The site on this DUF5680 domain-containing protein posed a problem of mixed chemistry. Aromatic and aliphatic side chains lay among charged ones, so a nanobody had to cover greasy surface without stranding polar groups. All structures were computed, and every statement about binding is a prediction from the modelled interface, not a measurement.

Target sequence: MGSKPSSSGPAASYVGGGAVRPSSRPGSHDVGHDEGEWRYLDSYYGGTDFLGQEAVWRAGTPAWVMNYYGRILRPDLTDAATAGAVIKQSLSALYREGRFLGGFEHRVGRYRYIDASDGTVGSFTGLERILVDGIEVYRLDYHGGLVRA

Starting nanobody: EVQLVESGGGLVEAGGSLRLSCVASGLTGSILIMAWFRQVPGQEREFVSHIGIIDDSTYYADSVKGRFTISRDNAKNAMYLQMNELKPDDTAVYYCAAFRLVRGLRHVGEPLAFWGQGTQVTVSS

In silico complex, binder last:
Amino acid sequence: MGSKPSSSGPAASYVGGGAVRPSSRPGSHDVGHDEGEWRYLDSYYGGTDFLGQEAVWRAGTPAWVMNYYGRILRPDLTDAATAGAVIKQSLSALYREGRFLGGFEHRVGRYRYIDASDGTVGSFTGLERILVDGIEVYRLDYHGGLVRA
Amino acid sequence: EVQLVESGGGLVEAGGSLRLSCVASGLTGSILIMAWFRQVPGQEREFVSHIGIIDDSTYYADSVKGRFTISRDNAKNAMYLQMNELKPDDTAVYYCAAFRLVRGLRHVGEPLAFWGQGTQVTVSS
């Protein structure tokens, strides 16, 4: 049971990025959120390089999933903490635009975040990259969409 | 920013009908589900109905099946709950909710759920 939503807050209430959950598979890192009959889980392996899946269930039935695989390509030029900070700032800007899929670029200092995708939220593929001085230092491939029972 | 505003609540006699509306703004690309919940003071919030934004699939709590119908109008960016055959047990504050997709949740502290302020429905016997 995660955190409870605000009982009577403003038009939108902040819930946070989800709660750390017990591993669903040996060695996984899990972050989840439950809201009524809706479940969200992000479960991944690794840290510097990582592979994972985000999933949403409706009334116990899987409804939407996205796989992802992220890599630090140039550990001489960046590391997981720096890439993570760039990703955090860039995704926050992306969500301020009301966007989920790519077609988005954002600069964080010397870093250029680029996210490109094909398709729709219902079925998509995409690629997230970070460049520093024109050099690709981080790459994440993703794909997902609706699933039918 | 996602904002949800409910309307259509009120006082109605048992057996009557009401139609709730939820007008949303800021819904672009990331909302997967919109929903109605209800709450009686001193009790936990109870699921009433969901509608999938992408596929228009609908789901209902057993207590309202056959009496309530959820729908939406993309042109008006609105969701509706048609409530028929109302019973005193349906008395509650009704909340509109939206659940968004957030990728990279381990990196960002973005909210996953948005809630309206609620609209009171009172069913008299």

Residues are numbered sequentially along each chain, not by an antibody scheme. Every swap was in the nanobody, and each design was compared with its parent, the best design up to that point.

The first design combined Gly29 to Ala and Ile33 to Val in CDR1 with Arg100 to Met in CDR3, and it underperformed in silico. Ile33 had rested on target Trp38 and Arg100 on target Tyr95, while Gly29 only grazed the surface. No reliable pose emerged, so the cause could not be traced.

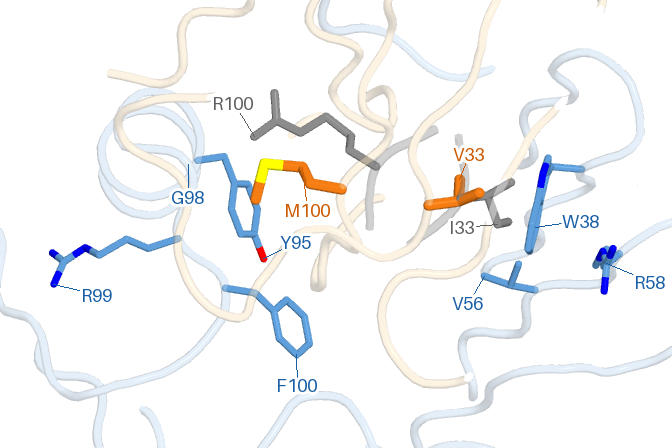
Arg100 to Met and Ile33 to Val near target Trp38 and Tyr95, with old side chains gray, new ones orange and target residues blue. Dashes in these pictures mark polar contacts in a single prediction; the description keeps to bonds found in a majority of the models.

With His107 to Phe in CDR3, computed binding went up. Histidine had lain against Ile87 and Lys88 on a target helix, and phenylalanine kept both while adding Gly84. A nonpolar ring probably suited this patch, where glycine leaves the helix backbone exposed. This design became the parent.

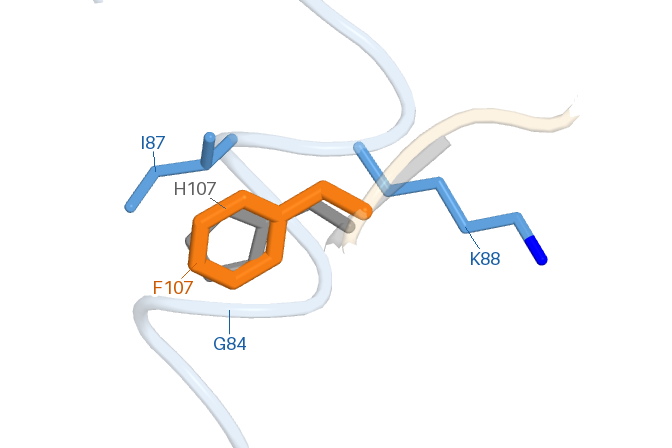
His107 to Phe beside target Gly84, Ile87 and Lys88.

Gly29 to Thr, Gly52 to Phe in CDR2 and Gly104 to Arg in CDR3 together had a positive predicted effect. Arg104 retained glycine's backbone hydrogen bond to target Glu54, lay along target Tyr68 and Leu140, and formed a salt bridge with target Glu128. Phe52 reached target Ala63 and Leu146 where glycine had made no steady contact, while Thr29 stayed peripheral. Filling empty space plausibly helped, though no swap could be credited alone. All three were carried forward.

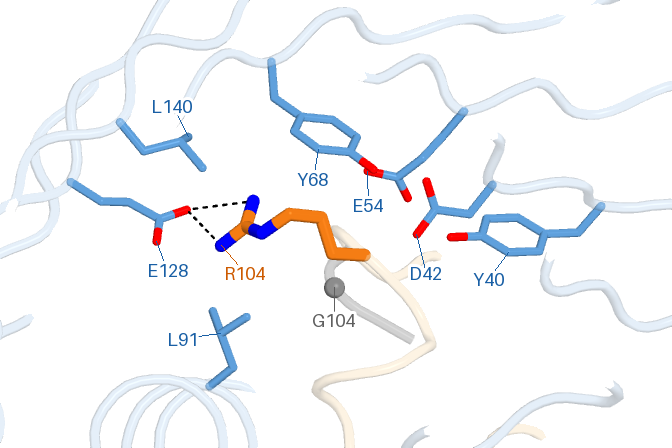
Gly104 to Arg among target Glu54, Tyr68, Glu128 and Leu140.

Ile53 to Trp in CDR2 left computed binding about the same. Neither side chain held a steady contact with the target, so the extra aromatic surface apparently had nothing to cover. The parent was retained.

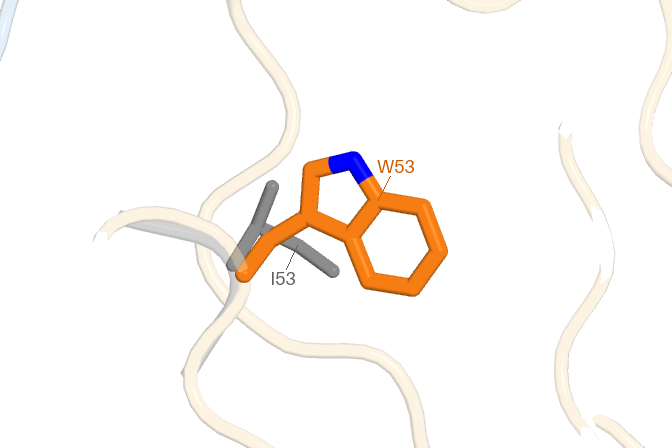
Ile53 to Trp, with no target residue close enough to be drawn.

For Thr29 to Trp, Phe107 to Leu and Pro111 to His, the predicted effect was neutral. Trp29 settled on the target loop from Gly98 to Phe100 and hydrogen-bonded to the Gly98 backbone. Leu107, however, only brushed the helix that phenylalanine had covered, and CDR3 position 111 remained unengaged. A gain and a loss may have cancelled, and the swaps were dropped.

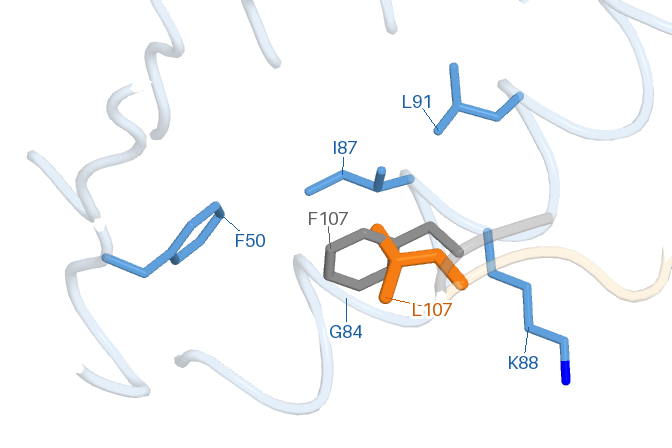
Phe107 to Leu near target Gly84, Ile87, Lys88 and Leu91.

When Arg103 to Val, Arg104 to Gln and Val108 to Gly were combined in CDR3, the modelled interaction got far weaker. In the parent, Arg103 lay against target Met66, Phe100 and Tyr142, hydrogen-bonded to the Phe100 backbone, and paired with target Asp115 and Glu128. The swaps removed both arginines serving this acidic pocket, along with the valine touching target Tyr95. That probably explained the result, although the design gave no dependable pose.

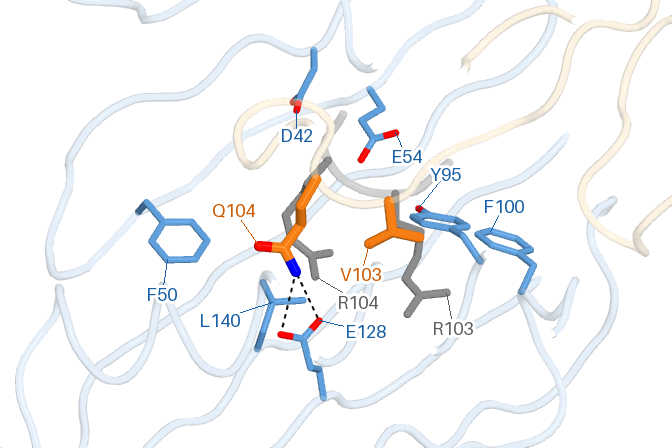
Arg103 to Val and Arg104 to Gln near target Glu54, Phe100 and Glu128.

Phe99 to Val, Arg103 to Val and Arg104 to Leu, all in CDR3, were predicted to weaken binding greatly. Phe99 had touched target Glu35 and Trp38, and the new complex could not be modelled with confidence. The loss of both arginines, shared with the previous design, suggested that aliphatic side chains could not stand in for their salt bridges.

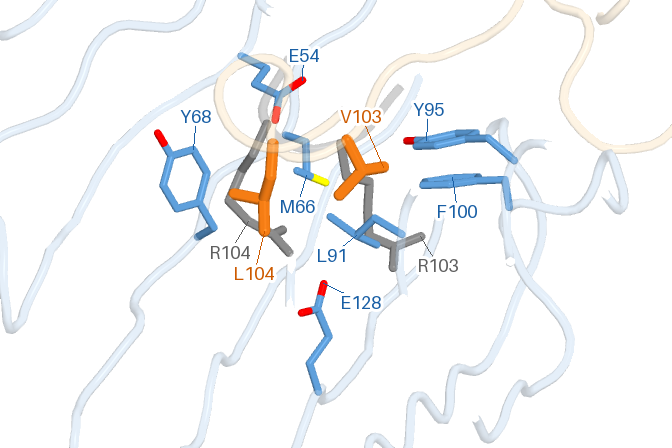
Arg103 to Val and Arg104 to Leu near target Met66, Tyr68 and Glu128.

A design carrying Leu105 to Phe, Phe107 to Trp and Pro111 to Ala performed much like the parent in silico. Phe105, in CDR3, preserved leucine's backbone hydrogen bonds to target Gly17 and Tyr40 while exchanging target Val31 for His33. Trp107 kept target Ile87 and traded Gly84 for Phe50, and Ala111 had no steady partner. The larger rings seemed merely to redistribute contacts and were not adopted.

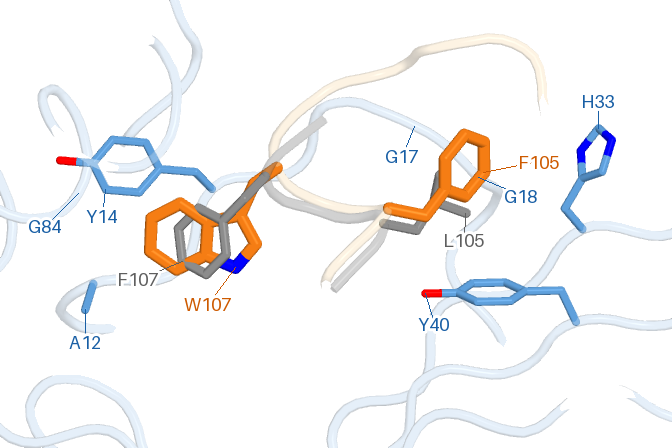
Leu105 to Phe and Phe107 to Trp near target Gly17, His33, Tyr40 and Gly84.

Ile33 to Asp was predicted to strengthen binding. Isoleucine had offered target Trp38 only nonpolar contact. Aspartate stayed against that ring, hydrogen-bonded to it and formed a salt bridge with target Arg58, so its carboxylate appeared to suit both the indole NH and the nearby positive charge. The pose shifted, bringing nanobody Ala35 and framework Phe37 onto Trp38 as well. Asp33 passed into the new parent.

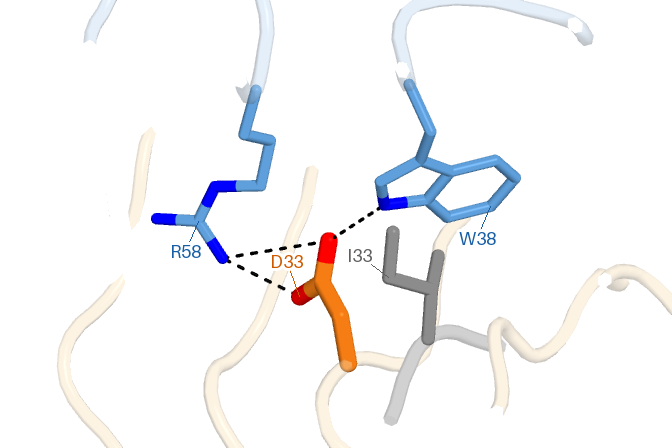
Ile33 to Asp beside target Trp38 and Arg58.

Computed binding fell sharply with Asp33 to Gln, Asp55 to Tyr and Arg103 to Tyr. Asp55, in CDR2, had no steady contact to lose, but the other swaps removed the charges that paired with target Arg58, Asp115 and Glu128. Those losses were the likely cause, though no credible pose was available to show it.

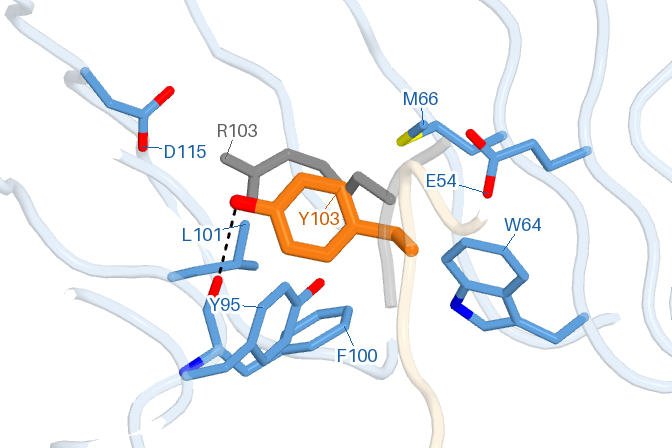
Arg103 to Tyr near target Met66, Tyr95, Phe100 and Asp115.

The predicted effect of Leu105 to Glu was negative. Leucine had nestled against target Gly17, Gly18 and Tyr40. Glutamate kept the Gly17 and Tyr40 contacts and hydrogen-bonded to both glycine backbones, but found no positive partner. Those bonds may not have repaid the cost of taking a charge out of water, and nanobody Ala35 and Phe37 also lost their hold on target Trp38.

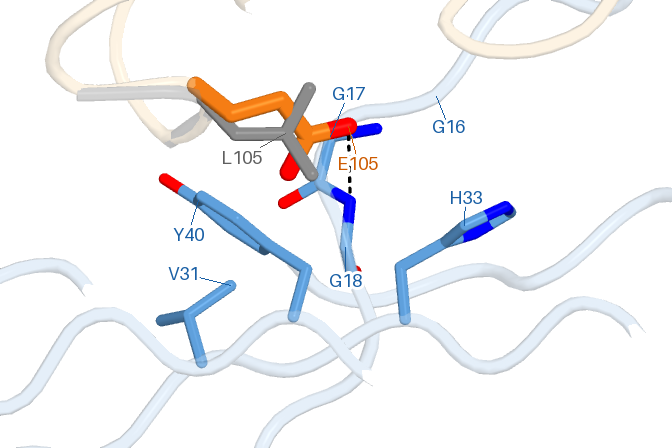
Leu105 to Glu near target Gly17, Gly18 and Tyr40.

Phe52 to Val, Phe99 to Leu and Arg106 to Leu together outperformed the parent in silico. Arg106, in CDR3, had formed a salt bridge with target Asp42 and a hydrogen bond with target Tyr68. In a shifted pose, Leu106 gave these up and fitted against target Tyr14, Val31, Gly32, His33 and Tyr40, a largely aromatic and aliphatic surface. Leu99 kept target Trp38 and Val56, while Val52 kept target Arg58 but lost Ala63. Better nonpolar fit may have outweighed the lost polar bonds, and all three swaps were retained.

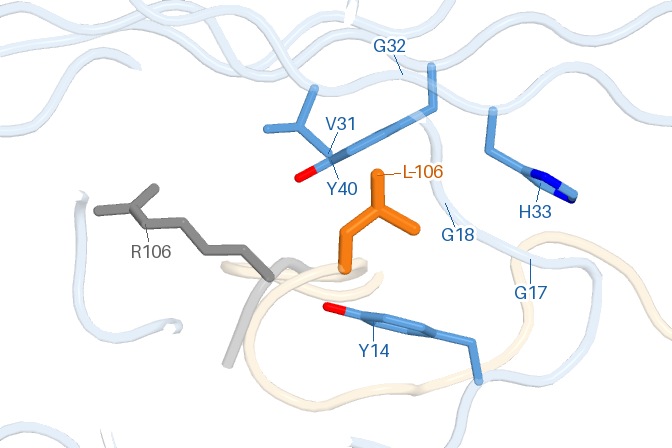
Arg106 to Leu among target Tyr14, Val31, Gly32, His33 and Tyr40.

After Leu106 to Gln, computed binding went down. Of leucine's partners on the target, glutamine held only Val31. This single swap suggested that a polar amide was a poor match for the surface leucine had covered.

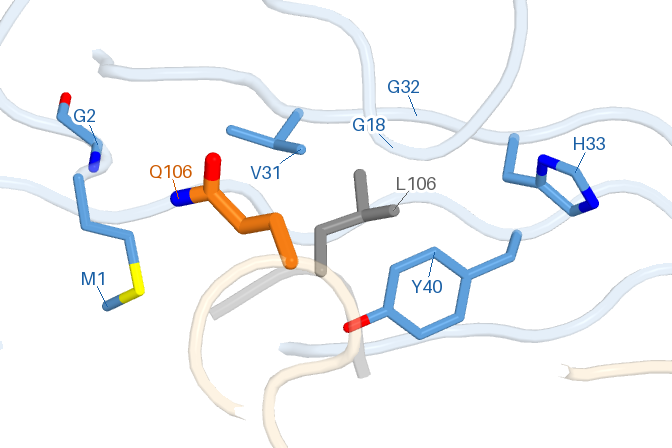
Leu106 to Gln near target Val31, His33 and Tyr40.

Leu106 to Lys also made the modelled interaction weaker. Lysine recovered the bonds to target Asp42 and Tyr68 that arginine had made, but left target Tyr14, Gly32, His33 and Tyr40, and the pose moved. Here a salt bridge seemed to be worth less than leucine's snug fit.

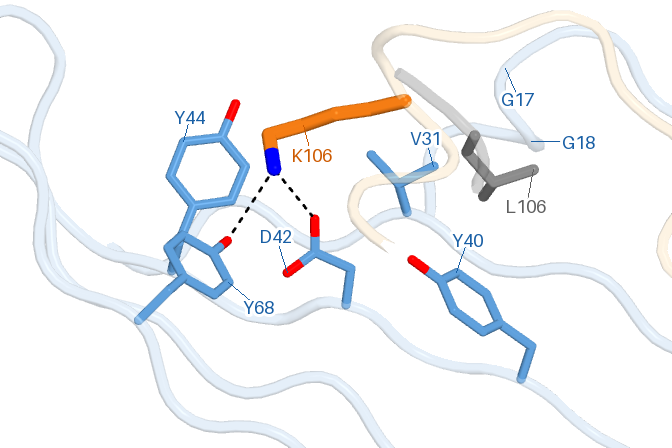
Leu106 to Lys near target Val31, Asp42, Tyr44 and Tyr68.

The combination of Leu32 to Arg in CDR1 with Arg103 to Phe and Ala113 to Val in CDR3 underperformed in silico. Phe103 still lay against target Met66, Phe100 and Tyr142 but could not pair with Asp115 or Glu128. Arg32 touched target Val121 in place of Leu146, and Val113 kept alanine's contacts with target Glu35 and Trp38. Filling the pocket without matching its charge was probably insufficient, although the other swaps may have contributed.

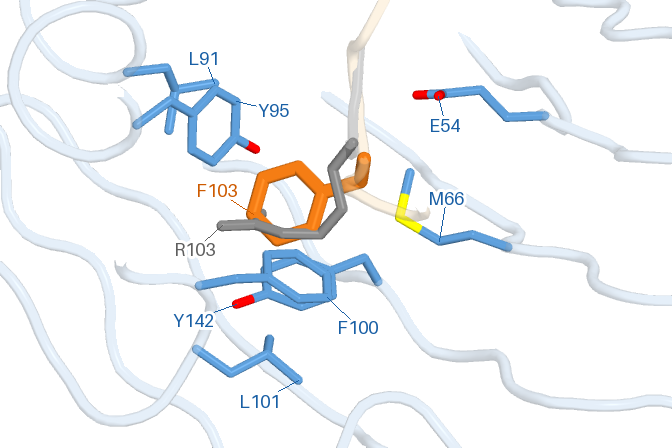
Arg103 to Phe among target Met66, Leu91, Phe100 and Tyr142.

Asp33 to Ser, Leu99 to Arg and Pro111 to Asn had a strongly negative predicted effect. Ser33 lost the salt bridge with target Arg58 and only skimmed Trp38. Arg99 paired with target Glu35 but left Val56, Asn111 picked up target Val15, and the pose shifted. The new contacts apparently could not offset the disruption around Trp38.

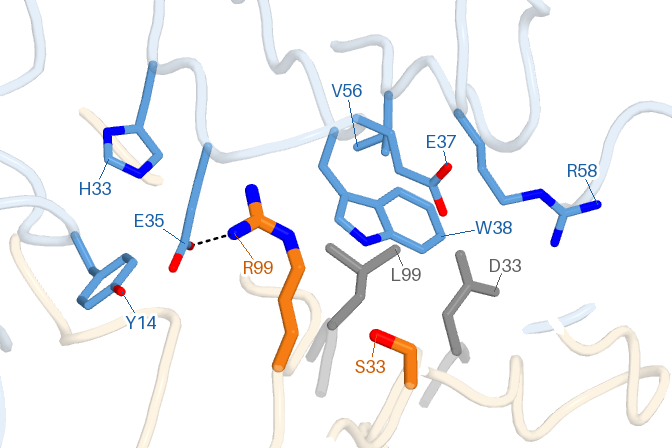
Leu99 to Arg and Asp33 to Ser near target Glu35, Trp38, Val56 and Arg58.

Leu99 to Phe, which restored the starting residue, was predicted to weaken binding. Both side chains touched target Trp38 and Val56, so their own contacts did not explain the difference. The bulkier ring may have displaced its neighbours, since the pose changed and nanobody Leu32, Val52 and Leu101 lost target Leu146, Arg58 and Val56, respectively.

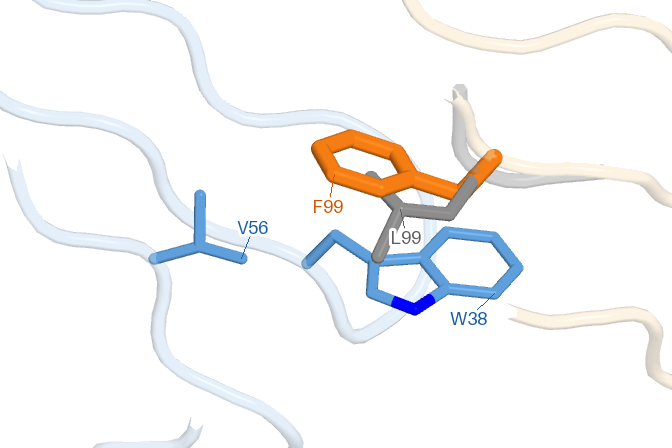
Leu99 to Phe beside target Trp38 and Val56.

With Arg100 to Lys, Val102 to Gly and Leu106 to His, all in CDR3, the modelled interaction got weaker. Arg100 had hydrogen-bonded to the backbone of target Tyr95 and Val102 had leaned on that residue, but their replacements made only glancing contact. In an altered pose, His106 hydrogen-bonded to target Asp42 while leaving Tyr14, Gly32 and His33. Either loss could have been responsible.

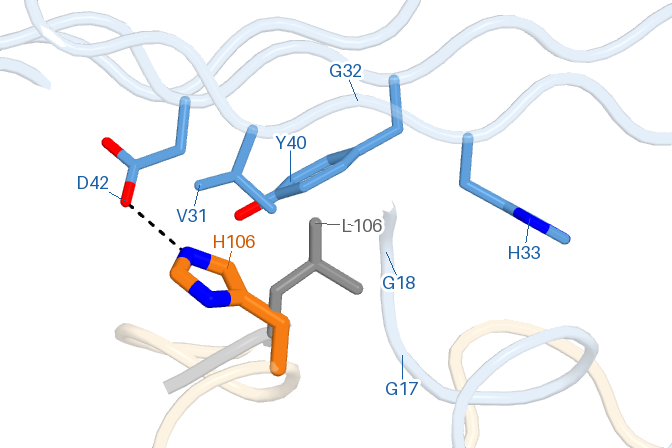
Leu106 to His near target Val31, Tyr40 and Asp42.

The best design overall was the one that introduced Val52, Leu99 and Leu106 while inheriting Thr29, Asp33, Arg104 and Phe107. It far outperformed the starting nanobody in silico, and its interface was modelled with confidence.

Best design: EVQLVESGGGLVEAGGSLRLSCVASGLTTSILDMAWFRQVPGQEREFVSHIVIIDDSTYYADSVKGRFTISRDNAKNAMYLQMNELKPDDTAVYYCAALRLVRRLLFVGEPLAFWGQGTQVTVSS

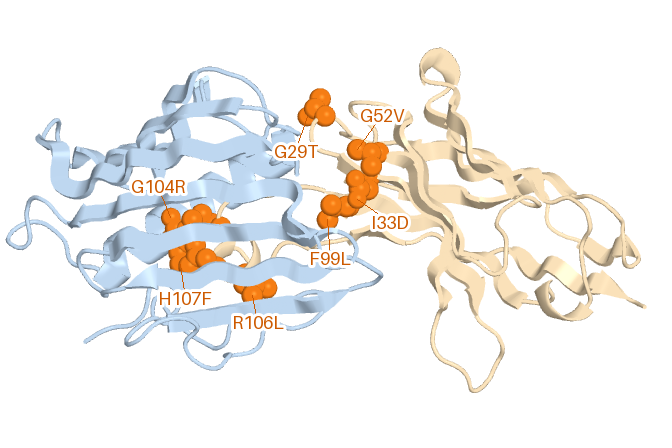
The whole final complex, with the target pale blue, the nanobody pale orange and side chains that differ from the start shown as orange spheres.

The predictions favored an interface carried mainly by CDR3, with charges placed where the target could answer them. These were arginines at nanobody positions 103 and 104 for the pocket around target Asp115 and Glu128, and aspartate at 33 for target Trp38 and Arg58. The support for Asp33 was direct, whereas the arginines were only ever changed alongside other residues. Elsewhere the predictions preferred well-fitted nonpolar side chains: leucine rather than phenylalanine at 99 against target Trp38 and Val56, leucine at 105 and 106 around target Tyr40, and phenylalanine at 107 on the helix bearing target Ile87. Added bulk at 53 brought no computed benefit. The changes to avoid, by these predictions, were removing the paired charges, putting an acid at 105, and replacing Leu106 with a polar or charged residue, even one that gained a salt bridge.